The target is a PDZ domain of human Multiple PDZ domain protein, its residues written without a prefix: TIELQKKPGKGLGLSIVGKRNDTGVFVSDIVKGGIADADGRLMQGDQILMVNGEDVRNATQEAVAALLKCSLGTVTLEVGRIK

The starting antibody Fv, with heavy (H:) and light (L:) chains each numbered sequentially: VH: QVQLVQSGAEVKKPGSSVKVSCKASGYTITFHVMHWVRQAPGQGLEWMGEIFLLLDTIDYNQRFKGRVTITADESTSTAYMELSSLRSEDTAVYYCARYESSEDGRKEIWGQGTLVTVSS VL: DIVMTQTPLSLSVTPGQPASISCRSSQSLVNKDGFTFLHWYLQKPGQSPQLLIYEVSNRASGVPDRFSGSGSGTDFTLKISRVEAEDVGVYYCMQSLDLPDTFGQGTKLEIK

This is the structural model for those sequences.
């Protein structure tokens, strides 16, 4: 579980991508100097599993992007990573 | 900084194959979906397929599945589209494109296009 | 395959006048989460396509506010409130709900 604090007027600095067969949504890019980069725990290729308690394993990248945009303050992410 | 640069124009004979390259700079192709789209002269756009290296998945427009092979080489940051058994109606500009989402919405980057002319 | 039908296929407009382009899909473009996967592109002469509007009504970065999109389900409209010379090119609608992605036939916009 990763908690990120959004600042007023700033996004998390995170780009995501997924395929349309509901196989998951993955971190495609982390903007250098952004909130996610400064936290340091997220990596490219991480699968986003939960956003603020909402299960997004079967969501589209558009739905996840909207959840991230509409979230205020603390954004809680659960991610999956292949080691 | 991020851009997609495609290989140069080609002239091919019917029945042969063409392999178009799409070199990505400024990002790692592994974590993005790369699409291929073509446009016959004076015609609209036609989606051919996509590749996502992270999941090792490729999807083809079934119209082309028997003739199109999409690959990528992570070490050279280059995606490829190969079209076999060429016909005159395969004359088109072939594009690679990348898209992703962020809180700022949908973002897309397109290559400059590669003209492939099929003539006897 | 989802069929996308654009009207008109050609449009000639005096600078400063409005323009309107219609796009219809053969089935609803709304997914289970309520998102509508209809996008608009402009291909200027000699260039690659560029995204104008995504998800019906959202302007892509850098797109002027004279461009707007509307519609729902299967019936969508792109409007340009005041056409400028740099708006010439071919406009395409595209759906990304189901594979394969499919485009409308295109609408060529010319200056009268």
């Amino acid at each position: 579980t990763i908690e990120l604090q959004k600042k007023p007027g700033k996004g998390l600095g995170l780009s995501i991508v997924g395929k349309r067969n509901d196989t998951g949504v993955f971190v495609s890019d982390i903007v250098k100097g952004g909130i996610a980069d400064a936290d340091g725990r997220l990596m490219q290729g991480d699968q986003i599993l939960m956003v603020n308690g909402e299960d997004v394993r079967n969501a589209t990248q558009e739905a996840v992007a909207a959840l991230l945009k509409c979230s205020l303050g603390t954004v809680t992410l659960e991610v999956g990573r292949i080691k | 900084q991020v851009q997609l640069v495609q290989s140069g124009a080609e002239v091919k004979k019917p029945g042969s194959s063409v392999k178009v390259s799409c070199k990505a700079s400024g990002y790692t192709i592994t974590f993005h979906v790369m699409h291929w789209v073509r446009q016959a002269p004076g015609q609209g756009l036609e989606w051919m397929g996509e590749i996502f290296l992270l999941l090792d998945t490729i999807d083809y427009n079934q119209r082309f599945k028997g003739r199109v092979t999409i690959t990528a080489d992570e070490s050279t940051s280059t995606a490829y589209m190969e079209l076999s058994s060429l016909r005159s109606e395969d004359t088109a500009v072939y594009y690679c494109a990348r898209y992703e989402s962020s809180e700022d919405g949908r973002k897309e980057i397109w290559g400059q296009g590669t003209l492939v002319t099929v003539s006897s | 395959d989802i069929v996308m039908t654009q009207t008109p296929l050609s449009l000639s407009v005096t600078p400063g006048q409005p323009a309107s382009i219609s796009c219809r899909s053969s089935q609803s473009l709304v997914n289970k989460d309520g998102f509508t996967f209809l996008h608009w592109y402009l291909q200027k002469p000699g260039q690659s396509p560029q995204l104008l509007i995504y998800e019906v009504s959202n302007r892509a970065s850098g797109v002027p506010d004279r461009f707007s999109g509307s519609g729902s389900g299967t019936d969508f409209t792109l409007k340009i409130s005041r056409v400028e010379a740099e708006d010439v090119g071919v406009y395409y609608c595209m759906q990304s709900l189901d594979l394969p992605d499919t485009f409308g036939q295109g609408t060529k916009l010319e200056i009268k």

Every structure and effect described here is a computed prediction, and none comes from measurement.

Variant 1. What does H:F31D/H:E103R/L:K32I do to the starting design?

Result: It scores far below the start, which remains the incumbent, or best design so far. The variant cannot be placed reliably, so its contacts are unknown. Originally, H:F31 rests against target S28, Q44 and G45, H:E103 forms a salt bridge with K6, and L:K32 hydrogen-bonds to the N58 backbone. An arginine near K6 and K69 may be repelled, although any of the replacements could contribute.

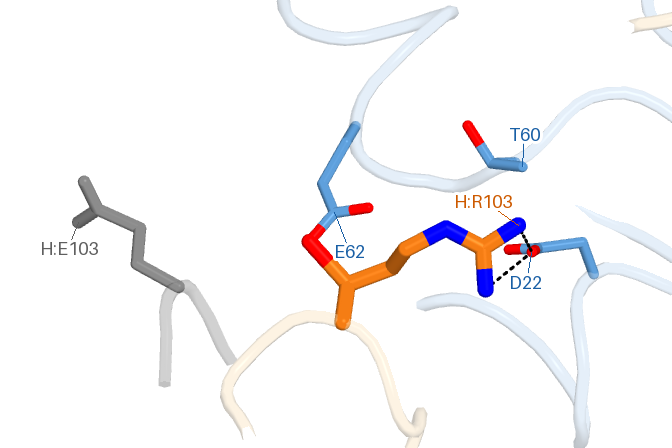
H:E103R is shown with the old binder laid onto the new pose, the old side chain gray, the new one orange, and target D22, T60 and E62 blue. Only one of the repeated predictions is pictured each time, with dashes for its possible hydrogen bonds; the text counts only contacts that most of the models share.

Variant 2. How does H:H32L/H:V33F/H:S102Y fare?

Result: It underperforms the incumbent in silico. H:L32 gives up the histidine's contact with target S28. H:F33 reaches beyond V17 to G18 and K19, and H:Y102 gains a hydrogen bond to D29, but H:E50 and H:F52 both lose hold of K19. The larger ring at H:33 may crowd its neighbors away from that lysine.

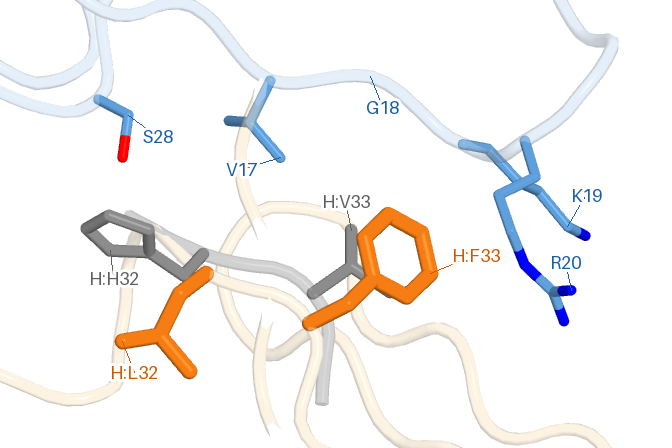
H:V33F and H:H32L are shown with target V17, G18, K19, R20 and S28.

Variant 3. What follows from H:H32Y/H:L55I/H:Y99D?

Result: By the model, this variant is far less likely to bind. The original residues touch target S28, F26 and Q61, respectively, and no dependable pose emerges for their replacements. Burying an aspartate's charge at H:99 could be costly, but there are no new contacts to check this against.

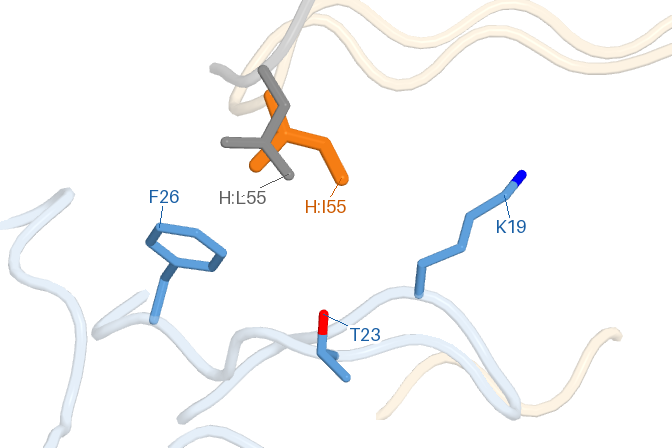
H:L55I is shown with target K19, T23 and F26.

Variant 4. Does H:E50W/H:L54V/L:F37Y change the prediction?

Result: It scores about level with the incumbent. H:W50 lies against target K19 and R20, replacing the glutamate's salt bridges. The shorter H:V54 keeps F26 but loses G45, while L:Y37 adds hydrogen bonds to T60 and E62. Lysine and arginine have long stems that a ring can cover, so packing may compensate for the lost charge pairing.

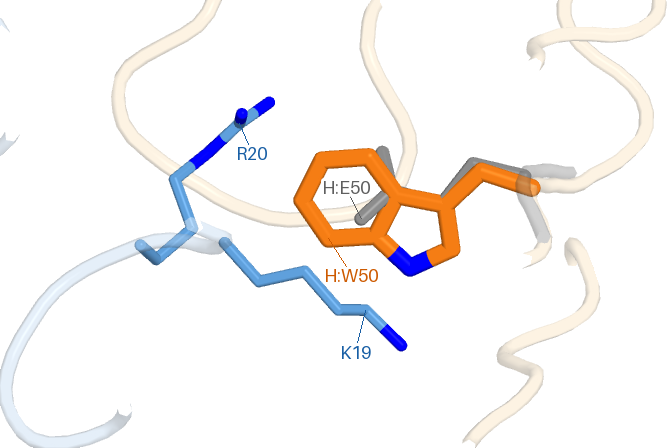
H:E50W is shown with target K19 and R20.

Variant 5. What happens with H:Y99F/H:S101D in CDR-H3?

Result: Predicted affinity is essentially unchanged. Without its hydroxyl, H:F99 leaves target Q61 and only grazes V17. H:D101 retains the serine's backbone hydrogen bond with I16 and its bond to Q61, though its charge now sits near E62. Backbone pairing can survive a side-chain change, which may help explain the tolerance.

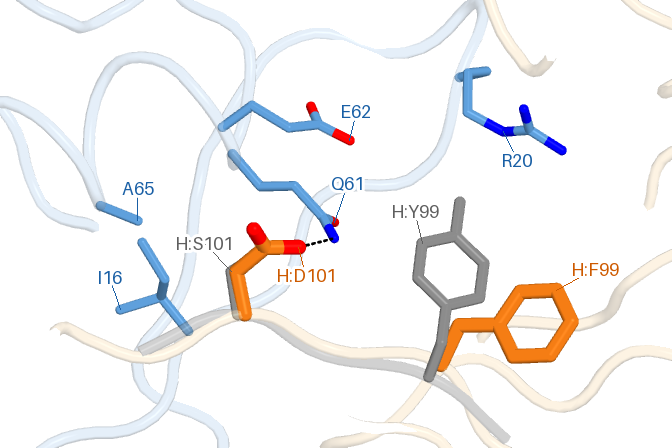
H:S101D and H:Y99F appear with target I16, R20, Q61, E62 and A65.

Variant 6. Where does H:L54F/H:Y99L/L:S96L land?

Result: It scores slightly below the incumbent. H:F54 covers target F26 and G45 as leucine does, H:L99 only brushes V17 and Q61, and L:L96 loses the backbone hydrogen bond to R20. H:E100 also loses its bond to S28. These missing polar links may account for the small decline.

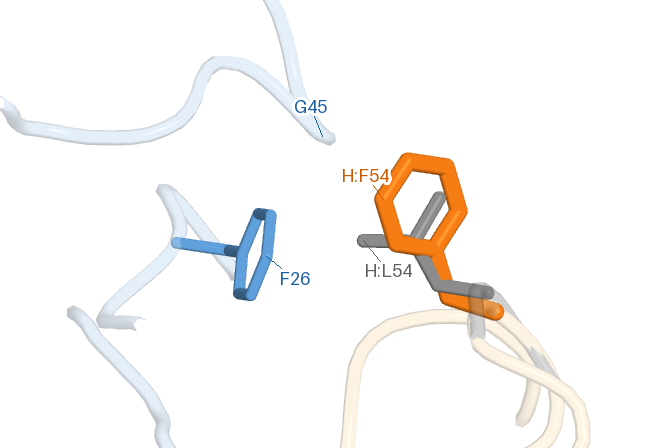
H:L54F appears with target F26 and G45.

Variant 7. What is the effect of H:H32Q/H:E50W?

Result: The pair roughly matches the incumbent in silico. H:Q32 draws away from target S28, while H:Y27 gains hydrogen bonds there. H:W50 again exchanges salt bridges for packing against K19 and R20, suggesting that this position can do without a negative charge.

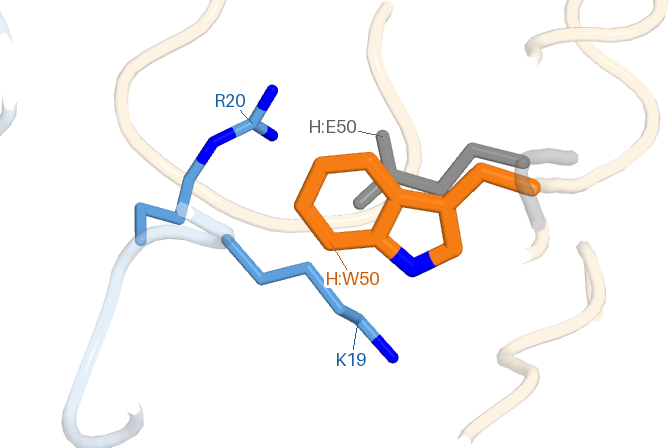
H:E50W appears with target K19 and R20.

Variant 8. How does the model judge H:H32Q/H:S101H/H:E103Y?

Result: The set is expected to reduce affinity. H:Q32 bonds to the target S28 backbone, and H:H101 keeps the pairing with I16 while reaching A65. H:Y103 trades the K6 salt bridge for a hydrogen bond and pairs with the L14 backbone, giving up the bond to L12. Elsewhere, H:V33 loses V17 and H:E100 loses S28. Bulkier residues may shift CDR-H3, and the missing charge may also matter.

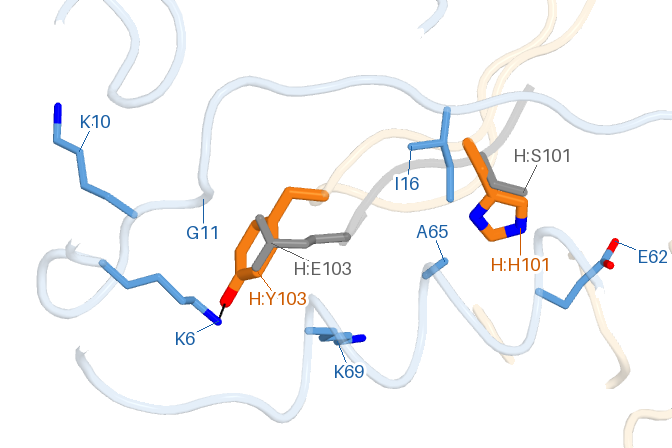
H:E103Y and H:S101H are drawn with target K6, K10, G11, I16, A65 and K69.

Variant 9. What comes of H:F31Y/H:L55I/H:E103D?

Result: Binding is about as likely as before, by the model. H:Y31 preserves the ring's contacts with target S28, Q44 and G45, and H:I55 touches T23 as well as F26. The shorter H:D103 loses the K6 salt bridge but still bonds to the L12 backbone, so that bridge appears dispensable in this combination.

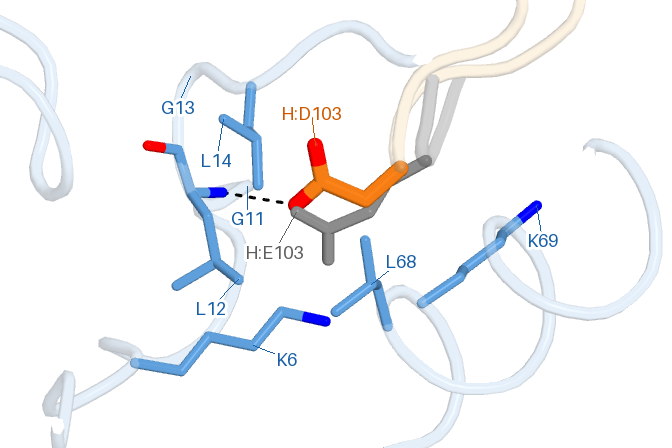
H:E103D is drawn with target K6, G11 to L14, L68 and K69.

Variant 10. How does H:Y99H/H:E103D/L:K32S compare?

Result: It scores much like the incumbent. H:H99 hydrogen-bonds to target Q61, and this time H:D103 reaches both K6 and the L12 backbone. L:S32 loses the link to N58 and finds no stable partner. Either acid seems to suit H:103, and the N58 bond may be minor or compensated.

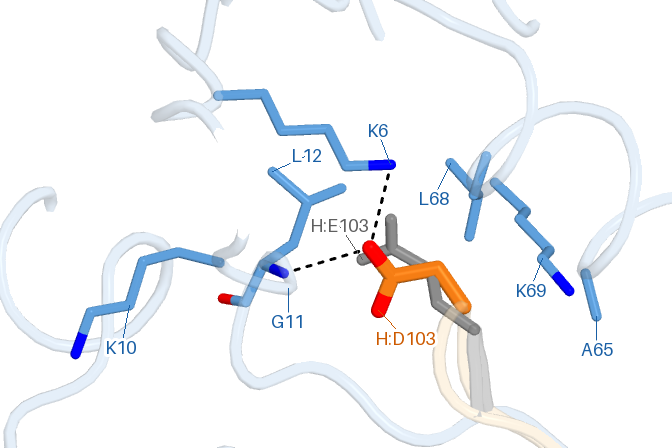
H:E103D is shown among target K6, K10, G11, L12, L68 and K69.

Variant 11. What does H:F31S/L:K32Y bring?

Result: Little change in affinity is expected. H:S31 gives up target Q44 and G45 but hydrogen-bonds to the S28 backbone. L:Y32 keeps the bond to N58 and adds another to D22. New polar contacts may offset the lost ring at H:31.

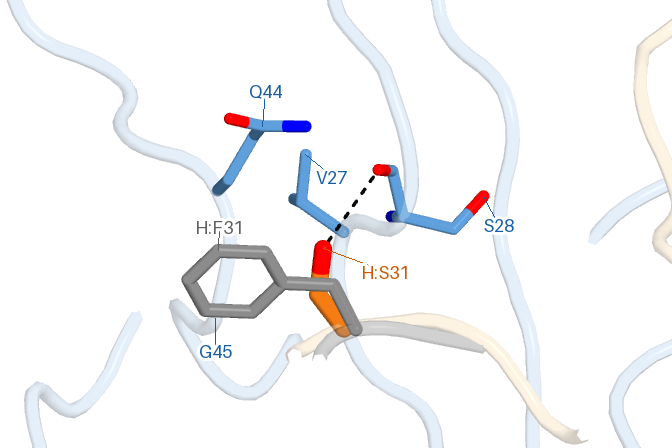
H:F31S is shown with target V27, S28, Q44 and G45.

Variant 12. How does H:L55I/L:F37L fare?

Result: It outperforms the incumbent in silico and takes its place, so both replacements carry forward. H:I55 stays against target F26. L:L37 keeps E62 but leaves T60, while L:N31 gains hydrogen bonds to both and L:K32 settles against T60. H:S101 loses its contact with Q61. The smaller leucine may let CDR-L1 fit more closely at the start of the target helix. H:L55I is also in variant 9, which shows no gain, but neither replacement is tested alone.

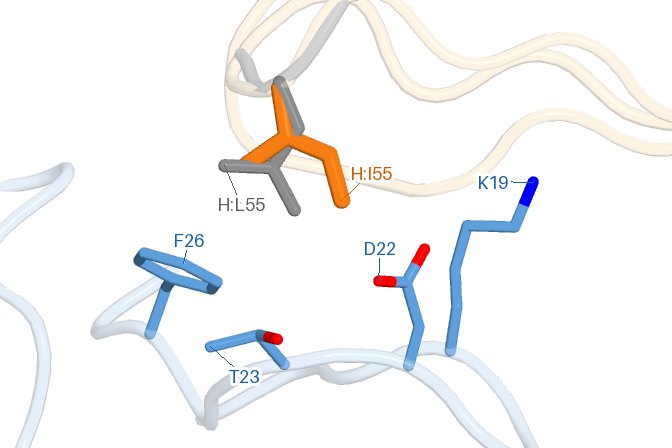
H:L55I is drawn with target K19, D22, T23 and F26.

Variant 13. What happens with H:E103D/L:N31T?

Result: It scores on a par with the new incumbent. H:D103 holds the target L12 backbone but not K6. L:T31 touches T60 without the asparagine's hydrogen bonds to T60 and E62. Meanwhile H:S101 regains Q61 and L:K32 forms a salt bridge with D22, possibly balancing those losses.

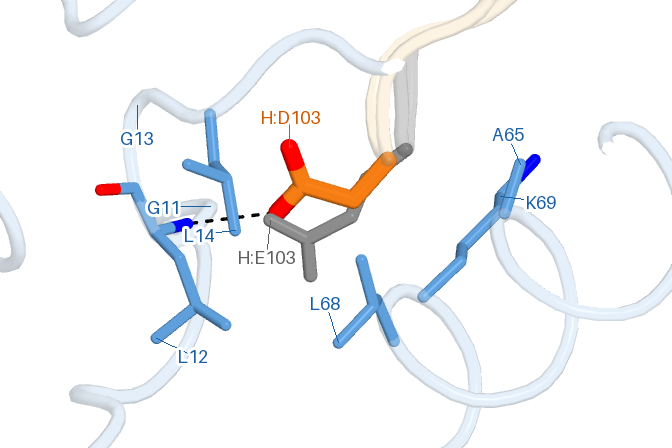
H:E103D appears with target G11 to L14, A65, L68 and K69.

Variant 14. Where does H:F31T/H:F52K/L:N31R land?

Result: A slight reduction in affinity is expected. H:T31 bonds to the target S28 backbone but loses G45, and L:R31 forms a salt bridge with E62. H:K52 keeps V17 and bonds to the G18 backbone, yet abandons the ring's contacts with K19 and F26. The salt bridge from H:E50 to K19 also disappears. A positive charge beside K19 probably suits this patch less well than an aromatic face.

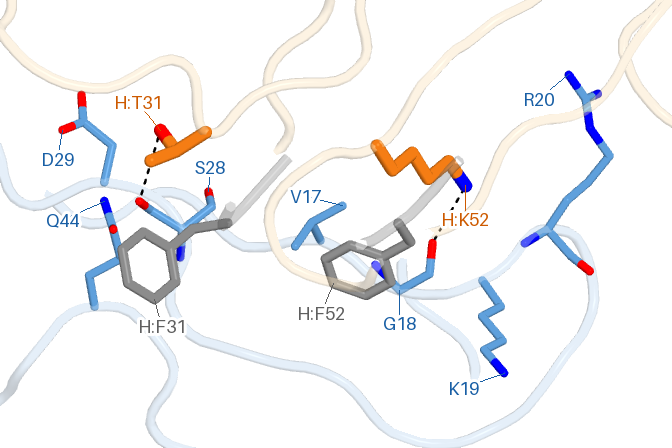
H:F31T and H:F52K appear with target V17 to R20, S28, D29 and Q44.

Variant 15. What is the effect of H:T57W/L:D101Q?

Result: The model finds this variant less likely to bind. H:W57 leans on target K19 without the threonine's hydrogen bond. L:Q101 loses the salt bridge to R20 and makes no lasting contact, and H:E50 loses its bridge to R20 too. Although L:L97 and L:D98 pick up that arginine, the rearrangement may hold the target loop less well.

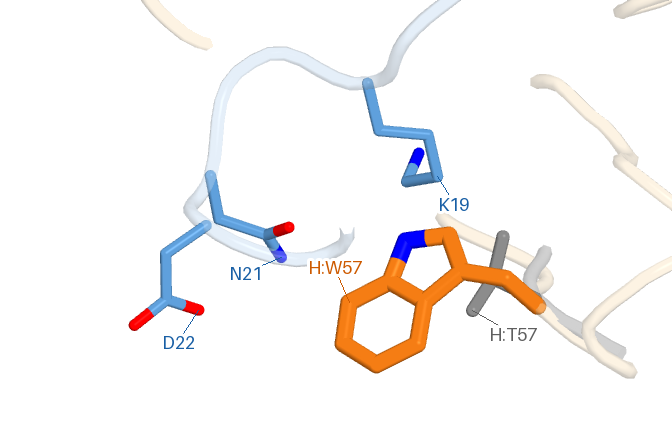
H:T57W is shown with target K19, N21 and D22.

Variant 16. Does H:H32V/L:F35Y change the prediction?

Result: It performs about the same in silico. H:V32 only skims target S28, and H:Y27 again supplies hydrogen bonds there, perhaps compensating. L:Y35 remains on the helix at E62 and A63 but loses A66, with no hydrogen bond to the target from its added hydroxyl.

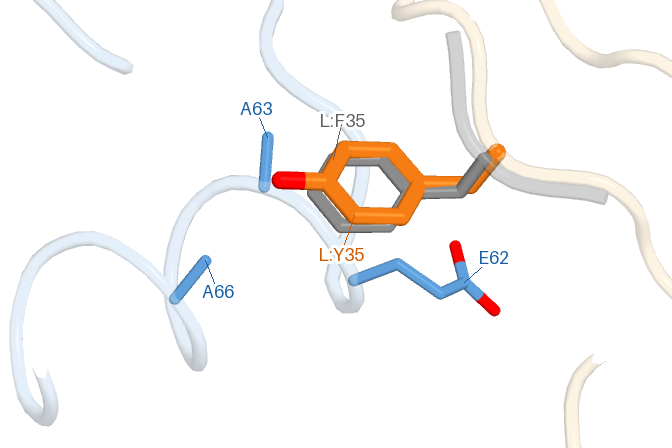
L:F35Y is shown with target E62, A63 and A66.

Variant 17. What follows from H:F31Y/H:V33I/H:T57D?

Result: The set is expected to enhance affinity slightly and becomes the incumbent. H:Y31 keeps the contacts with target S28, Q44 and G45. H:I33 extends from V17 to K19 without the neighboring losses seen in variant 2. H:D57 stays against K19, shifting its hydrogen bond to N21, and L:K32 gains a salt bridge with D22. Modest extra bulk and an acid beside K19 could both help, though their shares cannot be separated.

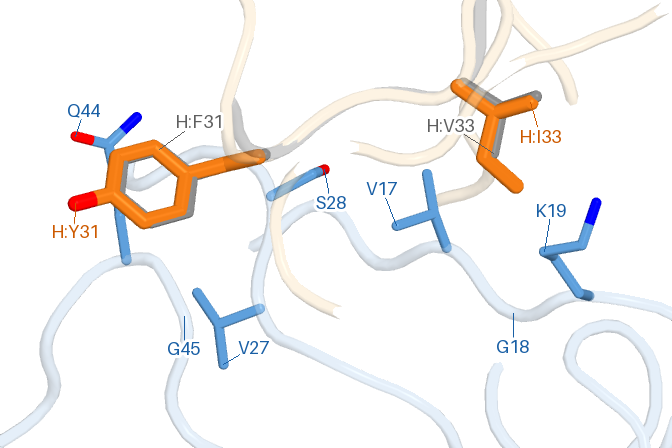
H:F31Y and H:V33I are drawn with target V17 to K19, V27, S28, Q44 and G45.

Variant 18. What does L:L99V/L:D101N do in CDR-L3?

Result: It scores about even with the incumbent and is not kept. L:V99 still touches target R20, L:N101 replaces the salt bridge with a hydrogen bond, and the L:D98 backbone also engages R20. Unlike glutamine in variant 15, asparagine preserves the contact, hinting that geometry matters here as well as charge.

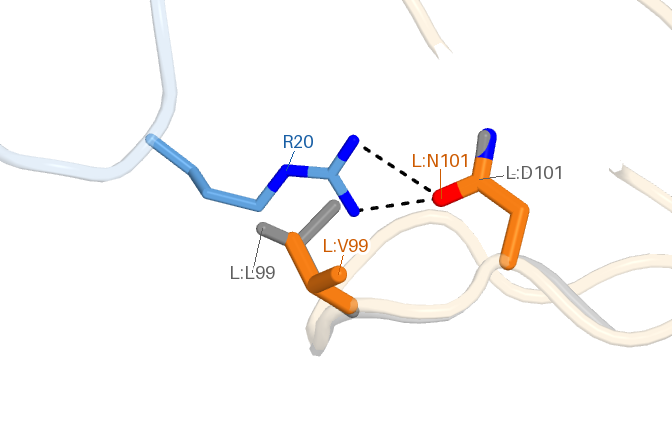
L:L99V and L:D101N are drawn with target R20.

Variant 19. How does H:Y99T/L:S96A/L:L99V compare?

Result: It scores slightly above the incumbent and replaces it. H:Y99 by now makes only glancing contacts, and H:T99 merely grazes target V17. L:A96 keeps the backbone hydrogen bond to R20. L:V99 recedes from that arginine as the L:D98 backbone bonds to it, and H:E100 loses its bond to S15. These contacts do not clearly explain the gain.

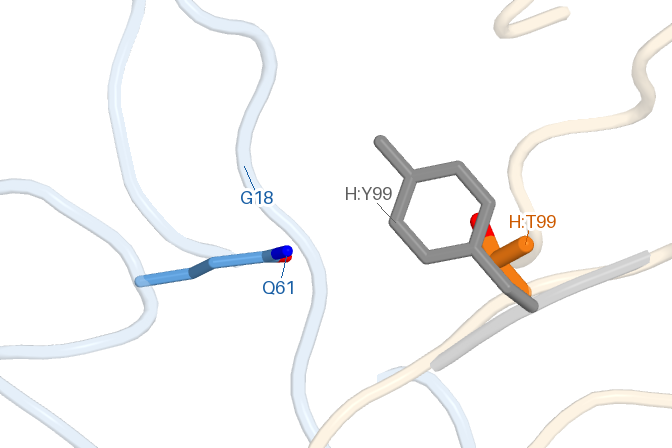
H:Y99T is shown with target G18 and Q61.

Variant 19 is the best design overall. It carries H:F31Y/H:V33I/H:L55I/H:T57D/H:Y99T/L:F37L/L:S96A/L:L99V and scores far above the start, with an interface predicted at moderate confidence.

Its sequence is: VH: QVQLVQSGAEVKKPGSSVKVSCKASGYTITYHIMHWVRQAPGQGLEWMGEIFLLIDDIDYNQRFKGRVTITADESTSTAYMELSSLRSEDTAVYYCARTESSEDGRKEIWGQGTLVTVSS VL: DIVMTQTPLSLSVTPGQPASISCRSSQSLVNKDGFTLLHWYLQKPGQSPQLLIYEVSNRASGVPDRFSGSGSGTDFTLKISRVEAEDVGVYYCMQALDVPDTFGQGTKLEIK

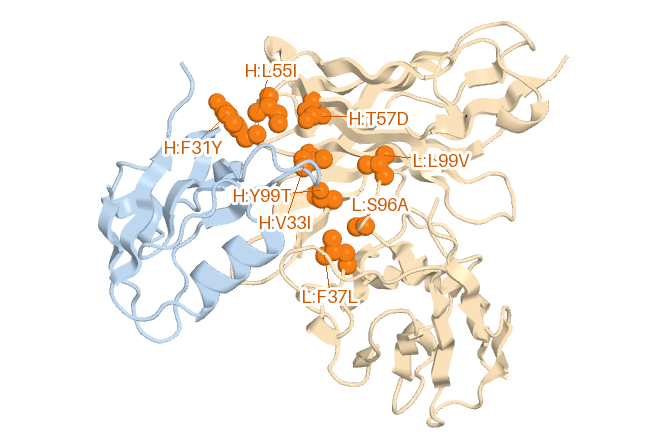
The whole final complex is shown with the target pale blue, the binder pale orange and side chains that differ from the start as orange spheres.

What does this target want from a binder? The predictions favor a CDR-H3 that pairs its backbone with target I16 through H:101 and places an acid at H:103, near K6 and the L12 backbone. Around target K19 and R20, they favor acids at H:50, H:57, H:59 and L:101, although tryptophan at H:50 and asparagine at L:101 are tolerated. The V17 and F26 surface suits hydrophobic side chains: H:I33, H:F52, H:L54 and H:I55. A ring at H:31 covers Q44 and G45, with serine a tolerated alternative. Along target T60 to A66, the favored arrangement combines hydrogen bonds from L:N31 and L:D33, a ring at L:35 and leucine at L:37.

Because the replacements come in groups, the cautions are inferences. The predictions favor avoiding positive charge at H:103 and H:52, aspartate at H:99, bulky rings at H:33, H:57 and H:101 to H:103, and replacements at L:96 or L:101 that let go of target R20.